# Designing a minibinder against a bacterial DUF6036 protein

The target is a bacterial DUF6036 domain-containing protein.

Target sequence: MRYETDRAKTAEFLEYLGKHIKSGGILYLTGGASAVLIGWRDRTVDIDCKFDPEPQGIYEALSQAKEELNINIELASPDHFIPPLPDWAKRSRFIGKYGKLDVYHYDFYSQALAKIERGLQRDLEDVENMVQHGLIERRKVGEFFQKIVGHLMKYPGIDQEAFSKKVERFLKQES

Starting binder sequence: MTFDVDDEEALEEIKRYMRERGFELVDEERLPSPDHDVYVLRYRSKDGEEKIIVVKVPRRRRRQ

In silico complex, binder last:
């Protein structure tokens, strides 16, 4: 069953995790959950999560949260789809602390490049919203792309030429 | 307890091992990831002891 999750349910999920984990840890949110919390989307299908470090009891808490809150959880982050950008953790934006859980938006430059790589209409709309909300600058996205170009061969699902053309197209758009 | 296994056959071996030791699987949840699945298995013995087993299984990928 696929549910959609709004801002209130996302906050409830974070509170739930904070109450049920057994040690401290860091959660990085990406994709639609980030969009909902910033405010350019009303709902998301999945809550995409990366834990690093993983708190004790996190998988038990996630399993129960999924059932009790009727949410879809995926353990996914930009570094699954593109090479990690340098210093992505330092650019991640603090959301709040929920018990022993520190929660951040995963670096928006990383989120943007992963979305440009996939390039679906909704992905590109999300990237445009990141620009409009001042979360990223177009020129810096191009600069970060250059820092990972030499690592793209490690990702066999990436068509390197196509990815480069998508980034060039994004850089030529006016904001 | 968390296990990193090589494939789904190893996951089934863990389930068989638990069953042979008298534990009943009472709940199974899958948390998907692009490169692996995390299975959260809740077991209960005849004595009412509960155990949670977390198994991380790599996803098989089709080749080009």
């Amino acid at each position: 069953m696929r549910y959609e999750t709004d801002r209130a349910k996302t906050a409830e999920f974070l509170e739930y995790l904070g109450k049920h984990i057994k040690s401290g840890g860091i959660l990085y949110l990406t994709g639609g959950a980030s969009a909902v919390l910033i405010g350019w989307r009303d709902r998301t299908v999945d809550i995409d999560c990366k834990f690093d470090p993983e708190p004790q009891g996190i998988y038990e808490a996630l399993s129960q949260a999924k059932e009790e809150l009727n949410i879809n959880i995926e353990l996914a982050s930009p570094d699954h789809f593109i090479p990690p950008l340098p210093d992505w953790a330092k650019r991640s934006r603090f959301i709040g602390k929920y018990g022993k859980l520190d929660v951040y938006h995963y670096d928006f430059y990383s989120q943007a490049l992963a979305k440009i790589e996939r390039g679906l209409q909704r992905d590109l709309e999300d990237v445009e919203n990141m620009v409009q909300h001042g979360l990223i600058e177009r020129r810096k996205v191009g600069e970060f792309f250059q820092k990972i170009v030499g690592h793209l061969m490690k990702y066999p699902g990436i068509d390197q030429e196509a990815f480069s053309k998508k980034v060039e197209r994004f850089l030529k758009q006016e904001s | 307890m968390t296990f990193d296994v090589d494939d789904e056959e190893a996951l089934e071996e863990i389930k068989r091992y638990m069953r042979e030791r008298g534990f009943e699987l009472v709940d199974e949840e899958r948390l998907p990831s692009p490169d692996h699945d995390v299975y959260v298995l809740r077991y209960r013995s005849k004595d009412g002891e509960e155990k949670i087993i977390v198994v991380k299984v790599p996803r098989r990928r089709r080749r080009q």

All structures and binding changes here are computational predictions, unconfirmed by measurement.

1. The prediction for p.Leu31Ile + p.Pro32Asp + p.Pro34Arg places it far below the starting design. Originally, the binder's Leu31 rests against target Leu62, Ile73 and Leu75, its Pro32 forms a backbone hydrogen bond with Leu75, and its loop residue Pro34 meets Ala76, His80 and Phe81. The mutant has no reliable bound arrangement, and no single replacement can be blamed.

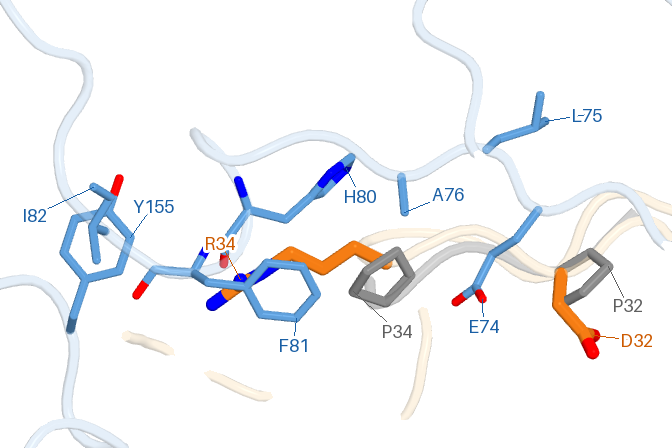
Binder replacements p.Pro34Arg and p.Pro32Asp are overlaid on the starting pose near target Glu74, Leu75, His80 and Phe81, with old side chains gray, new ones orange and target residues blue. Dashes in these pictures mark polar contacts in a single prediction; some don't hold up in repeat predictions, and the text doesn't count them.

2. For p.Glu29Met, we'd expect weaker binding than the starting design's. Glu29, on the binder's second strand, forms a salt bridge with target Lys66. Methionine lies against target Ser63 and Lys66 but has no charge, so the missing bridge probably explains the drop.

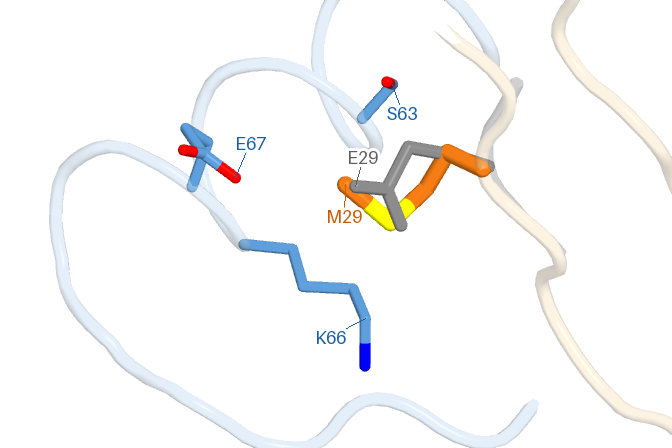
Binder p.Glu29Met is shown beside target Ser63, Lys66 and Glu67.

3. If the binder takes on p.Glu29Asp, its engagement with the target is predicted to improve. The shorter acid keeps the salt bridge to target Lys66 and adds a hydrogen bond to Ser63. Neither it nor binder Asp27 now sits close to target Glu67, which likely eases repulsion between negative charges. This becomes the best design so far.

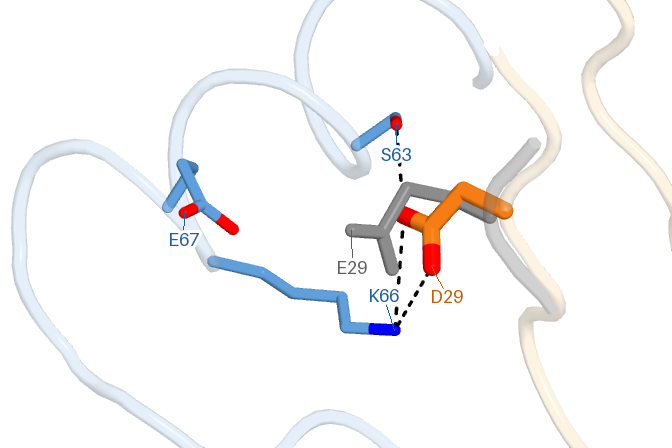
Binder p.Glu29Asp is shown beside target Ser63, Lys66 and Glu67.

4. Once p.Arg30Gln + p.Ser33Ile + p.Val38Ile + p.Ile52Lys is introduced, the modelled interaction weakens sharply. In the best design so far, binder Ser33 hydrogen-bonds to target His80 and the Leu75 backbone, while binder Val38 touches Tyr59 and Leu75. Isoleucines remove a hydroxyl and add bulk here, but without a dependable model of the complex the cause stays uncertain.

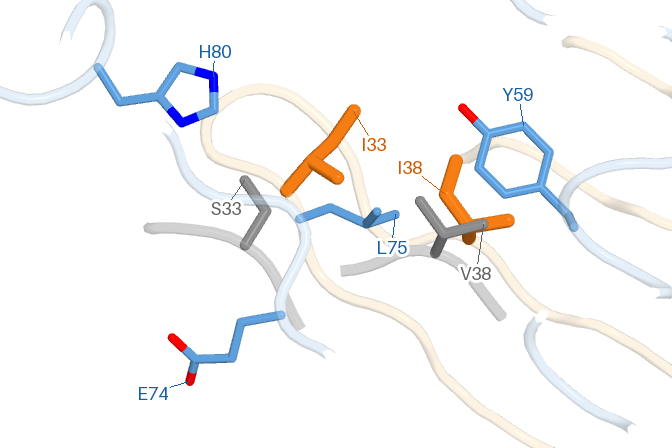
Binder p.Ser33Ile and p.Val38Ile appear with target Tyr59, Glu74, Leu75 and His80.

5. Modelling puts p.Leu31Asn far below the best design so far. Binder Leu31 nestles among target Tyr59, Leu62, Lys66 and Leu75, and with asparagine the binder finds no convincing placement. A short, polar amide seems a poor match for this largely hydrophobic patch.

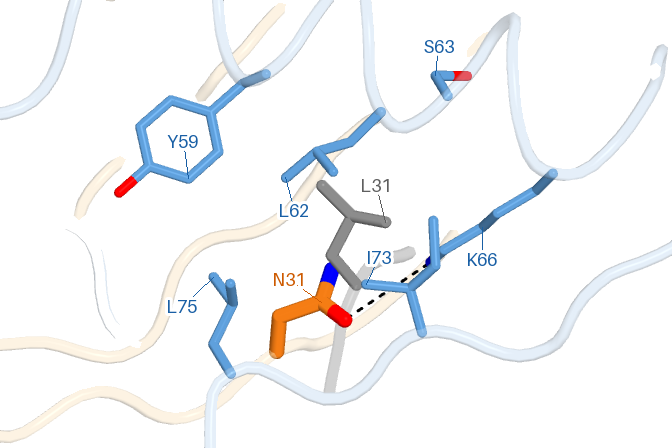
Binder p.Leu31Asn is drawn among target Tyr59, Leu62, Lys66 and Leu75.

6. For p.Val40His, we'd expect much weaker binding. Val40, on the binder's third strand, sits against Tyr59 and Ser63 of a target helix. The mutant's contacts cannot be assigned with confidence, but a larger, polar ring plausibly fits badly where a small hydrophobic side chain lay.

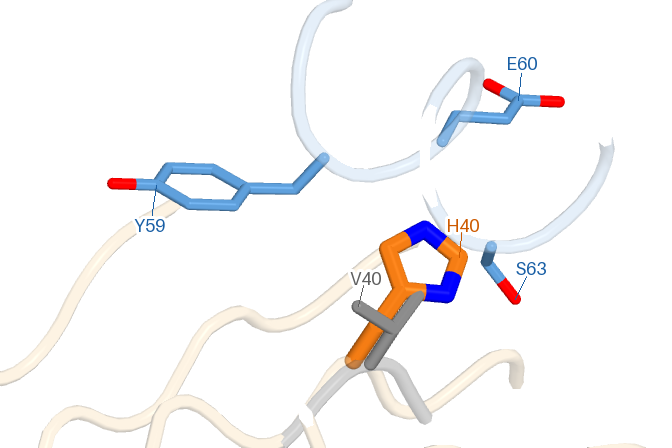
Binder p.Val40His appears with target Tyr59, Glu60 and Ser63.

7. If the binder takes on p.Pro32Arg + p.Ile52Ser + p.Val54Ile, its predicted engagement is enhanced. Binder Arg32 gives up proline's contact with target Glu74 but retains the backbone hydrogen bond to Leu75. On the binder's fourth strand, Ser52 still touches target Glu60, and the longer Ile54 reaches Glu60 as well as Tyr59. Binder Val40 also gains Glu60. Closer packing along the helix may be the reason, and all three replacements carry forward.

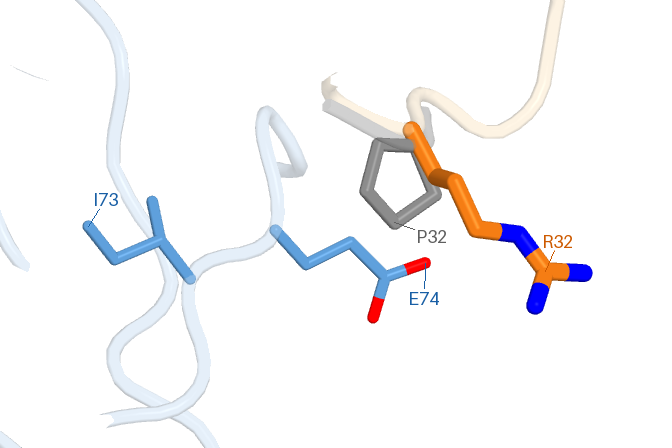
Binder p.Pro32Arg is shown near target Ile73 and Glu74.

8. Once p.Pro34Phe + p.Val38Ile + p.Ile54Met + p.Lys56Asp is introduced, the computed interaction weakens greatly. Binder Lys56 forms a salt bridge with target Glu54 and both hydrogen-bonds to and leans on Tyr59. Aspartate, short and negative, does none of this. Binder residues 33 and 38 also lose their packing against target Leu75, although Phe34 gains a backbone hydrogen bond to it. Any of these losses could contribute.

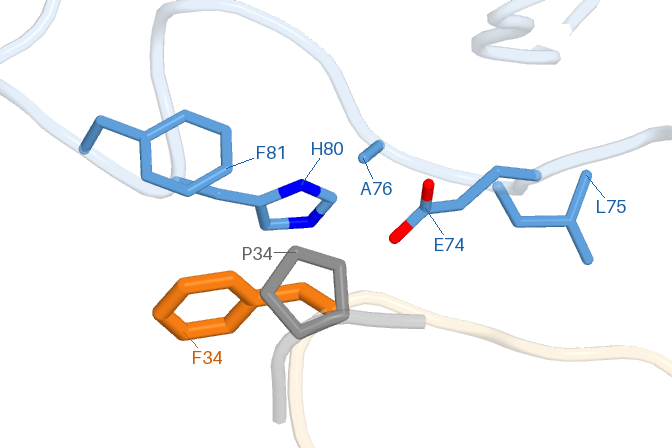
Binder p.Pro34Phe appears with target Leu75, Ala76, His80 and Phe81.

9. The prediction for p.Arg32Lys + p.Ile54Lys + p.Lys56Trp places it far below the best design so far. Target Glu60 gains a salt bridge from binder Lys54 and a hydrogen bond from binder Ser52. However, tryptophan forfeits the bridge to target Glu54 and the hydrogen bond to Tyr59, and binder Val40 parts from target Ser63. The new polar contacts apparently cannot compensate.

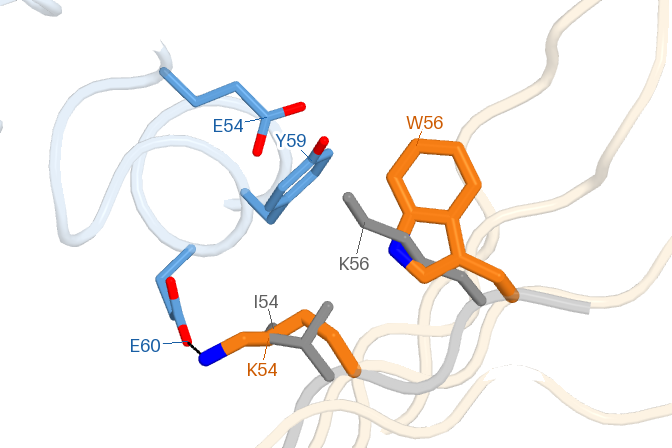
Binder p.Ile54Lys and p.Lys56Trp are drawn with target Glu54, Tyr59 and Glu60.

10. For p.Val26Lys, we'd expect binding about on par with the best design so far. Neither side chain makes lasting contact with the target from this spot on the binder's second strand, which probably explains the tolerance. Valine stays.

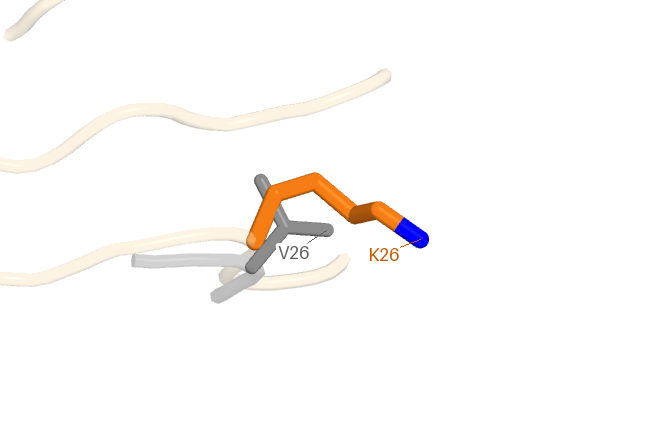
Binder p.Val26Lys is shown with no target residue close enough to draw.

11. If the binder takes on p.Ser33Ala, its engagement is predicted to be roughly preserved. Serine and alanine both rest against target Leu75, suggesting that the hydroxyl adds little in this design. The replacement is not kept.

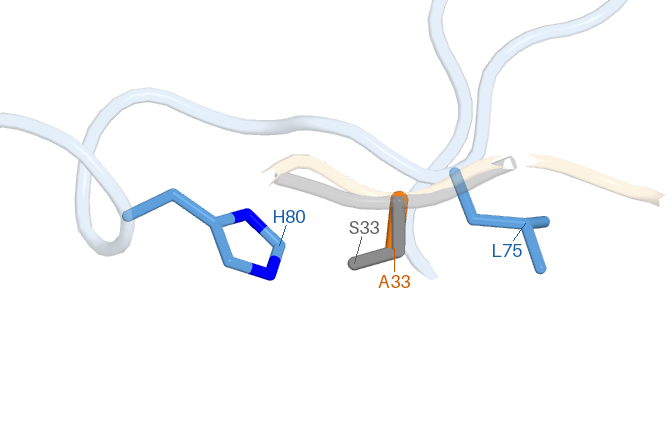
Binder p.Ser33Ala appears beside target Leu75 and His80.

12. Once p.Asp29Glu + p.Leu31Met + p.Asp35Ile + p.Lys56His is introduced, the predicted interaction weakens severely. The set alters three well-connected binder residues: Asp29 and Lys56, which pair with target Lys66 and Glu54 respectively, and Leu31 in the hydrophobic patch. No trustworthy complex emerges, so the contacts cannot show which change matters most.

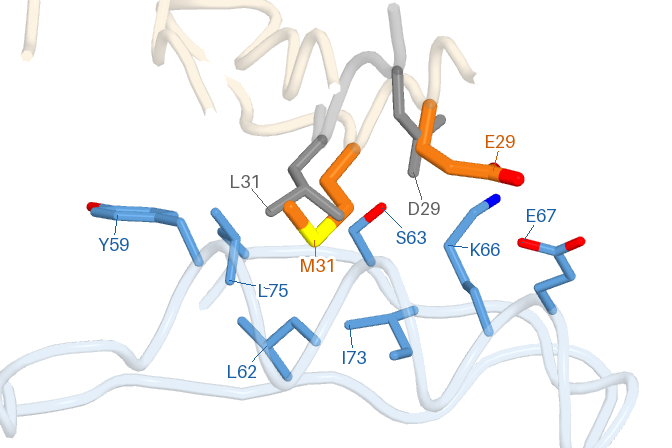
Binder p.Leu31Met and p.Asp29Glu are drawn with target Tyr59, Leu62, Ser63, Lys66 and Leu75.

13. Modelling places p.Glu20Ser + p.Asp27Lys + p.Arg42Phe + p.Arg63Ser above the best design so far. None of the four old residues has a consistent target contact. Now binder Lys27 forms a salt bridge with target Glu67, binder Phe42 lies against target Glu60 and Ser63, and binder Ser52 hydrogen-bonds to Glu60. Binder positions 20 and 63 remain out of contact. Complementary charge and wider coverage of the helix are likely contributors, though neither is isolated. All four replacements carry forward.

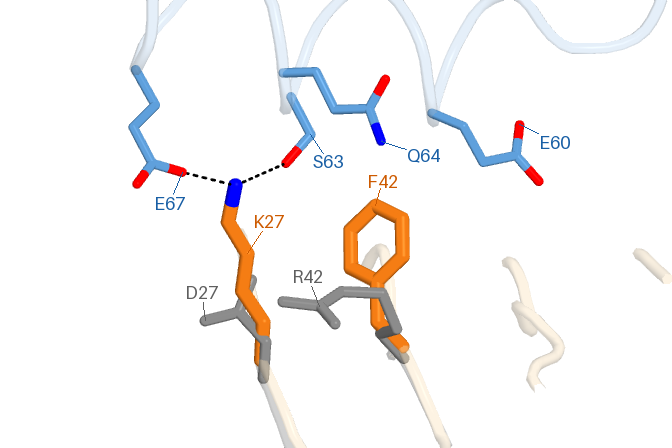
Binder p.Arg42Phe and p.Asp27Lys appear with target Glu60, Ser63, Gln64 and Glu67.

14. For p.Pro34His, we'd expect weaker binding. Histidine still meets target His80 and Phe81 but loses proline's contact with Ala76. The compact, rigid proline ring may fit this surface better and help hold the binder's loop in shape.

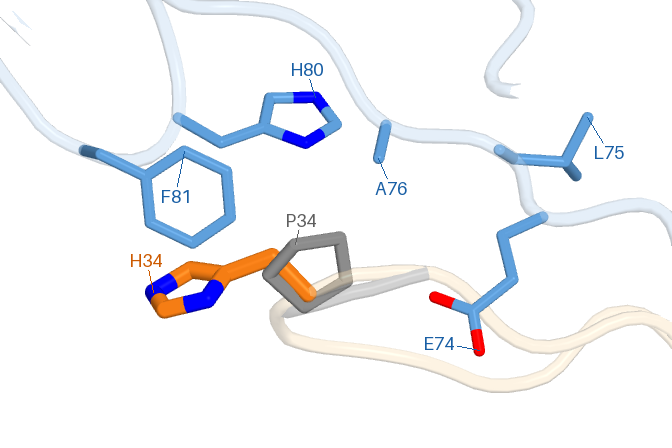
Binder p.Pro34His is shown near target Ala76, His80 and Phe81.

15. If the binder takes on p.Arg30Met + p.Ser33Ala + p.Asp35Asn, its predicted engagement is impaired. The contacts do not explain why. Before and after, binder residue 30 makes a backbone hydrogen bond to target Lys66, residue 33 touches Leu75, and residue 35 only grazes His80.

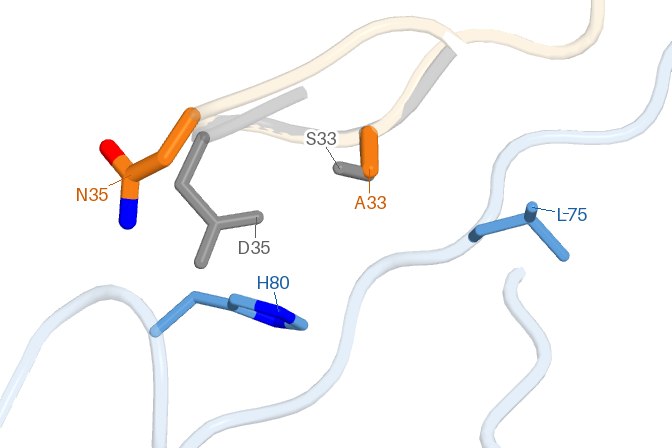
Binder p.Ser33Ala and p.Asp35Asn are drawn with target Leu75 and His80.

16. Once p.Ser33Ala is introduced alone into the best design so far, the modelled interaction persists essentially unaltered. Alanine again maintains the contact with target Leu75, so by itself it is unlikely to explain the previous mutant's decline. Serine stays.

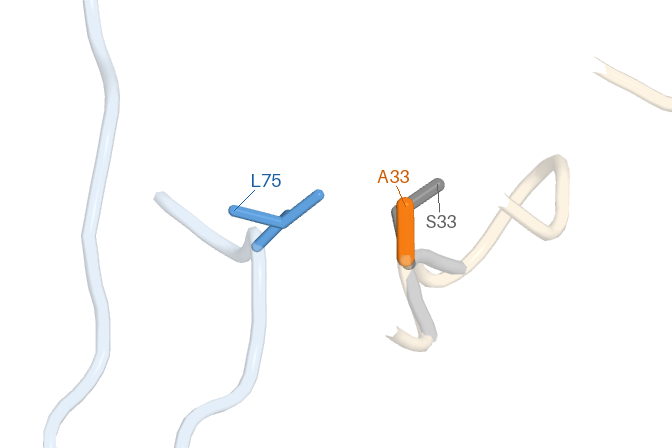
Binder p.Ser33Ala is shown beside target Leu75.

17. The prediction for p.Val40Asn places it far below the best design so far. Valine's packing against target Tyr59, Glu60 and Ser63 gives way to hydrogen bonds with Ser63 and the Tyr59 backbone. Binder Ile54 also loses target Glu60, while binder Leu31 gains Ile73. Together with the histidine mutant, this suggests that snug nonpolar contact is worth more here than a polar group, which must shed water to enter the interface.

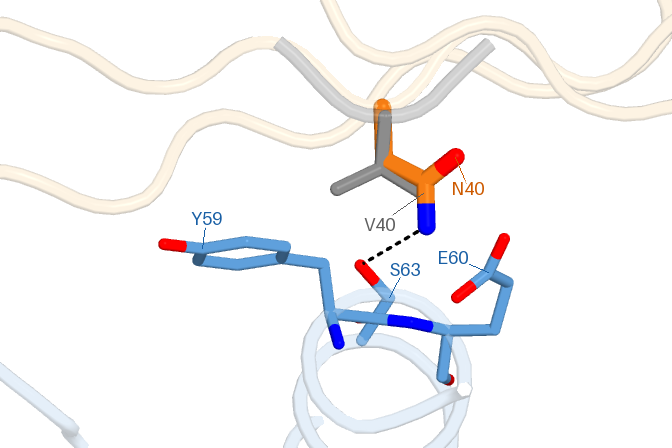
Binder p.Val40Asn appears with target Tyr59, Glu60 and Ser63.

18. For p.Asp4Asn + p.Glu8Met + p.Arg30Met, we'd expect binding about level with the best design so far, which is retained. Binder positions 4 and 8 do not engage the target, and residue 30 bonds to target Lys66 through its backbone, as methionine can too. With mutant 16, this points to p.Asp35Asn, or the combination of replacements, as the problem in mutant 15.

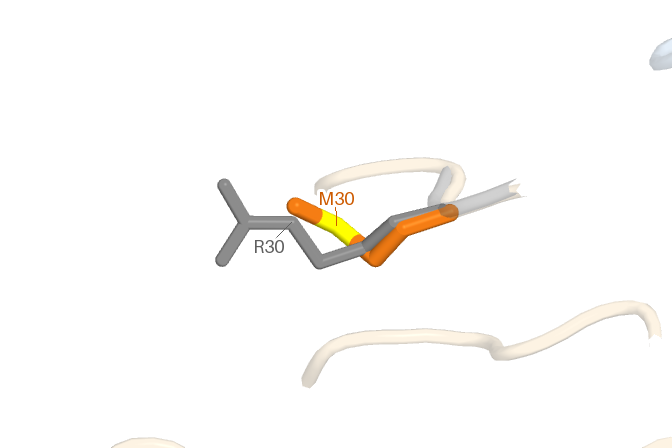
Binder p.Arg30Met is shown with no target residue close enough to draw.

The best design overall is mutant 13, predicted to bind far better than the start. It carries p.Glu20Ser + p.Asp27Lys + p.Glu29Asp + p.Pro32Arg + p.Arg42Phe + p.Ile52Ser + p.Val54Ile + p.Arg63Ser.

Final binder sequence: MTFDVDDEEALEEIKRYMRSRGFELVKEDRLRSPDHDVYVLFYRSKDGEEKSIIVKVPRRRRSQ

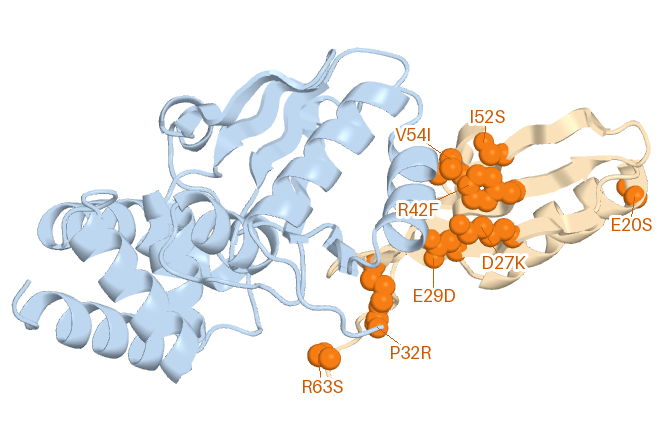
The final complex shows the target in pale blue and the binder in pale orange, with side chains that differ from the start as orange spheres.

The predictions favor a binder whose strands lay nonpolar side chains against the target helix spanning Tyr59 to Glu67 and the strand around Leu75. The clearest anchors are binder Leu31 and Val40, with proline preferred at 34 beside target Ala76, His80 and Phe81. Binder Val38, Phe42 and Ile54 extend the packing, and Ser52 hydrogen-bonds to target Glu60, though these positions are only changed in groups.

Around that core, the predictions favor matched charges: binder Asp29, a short acid, for target Lys66 and, on less direct evidence, binder Lys27 for Glu67 and Lys56 for Glu54. Binder positions 30 and 32 bond through their backbones and appear more permissive, and 33 accepts serine or alanine. The changes to avoid are polar side chains at 31 or 40, loss of the acid at 29, histidine at 34 and, probably, giving up the lysine at 56.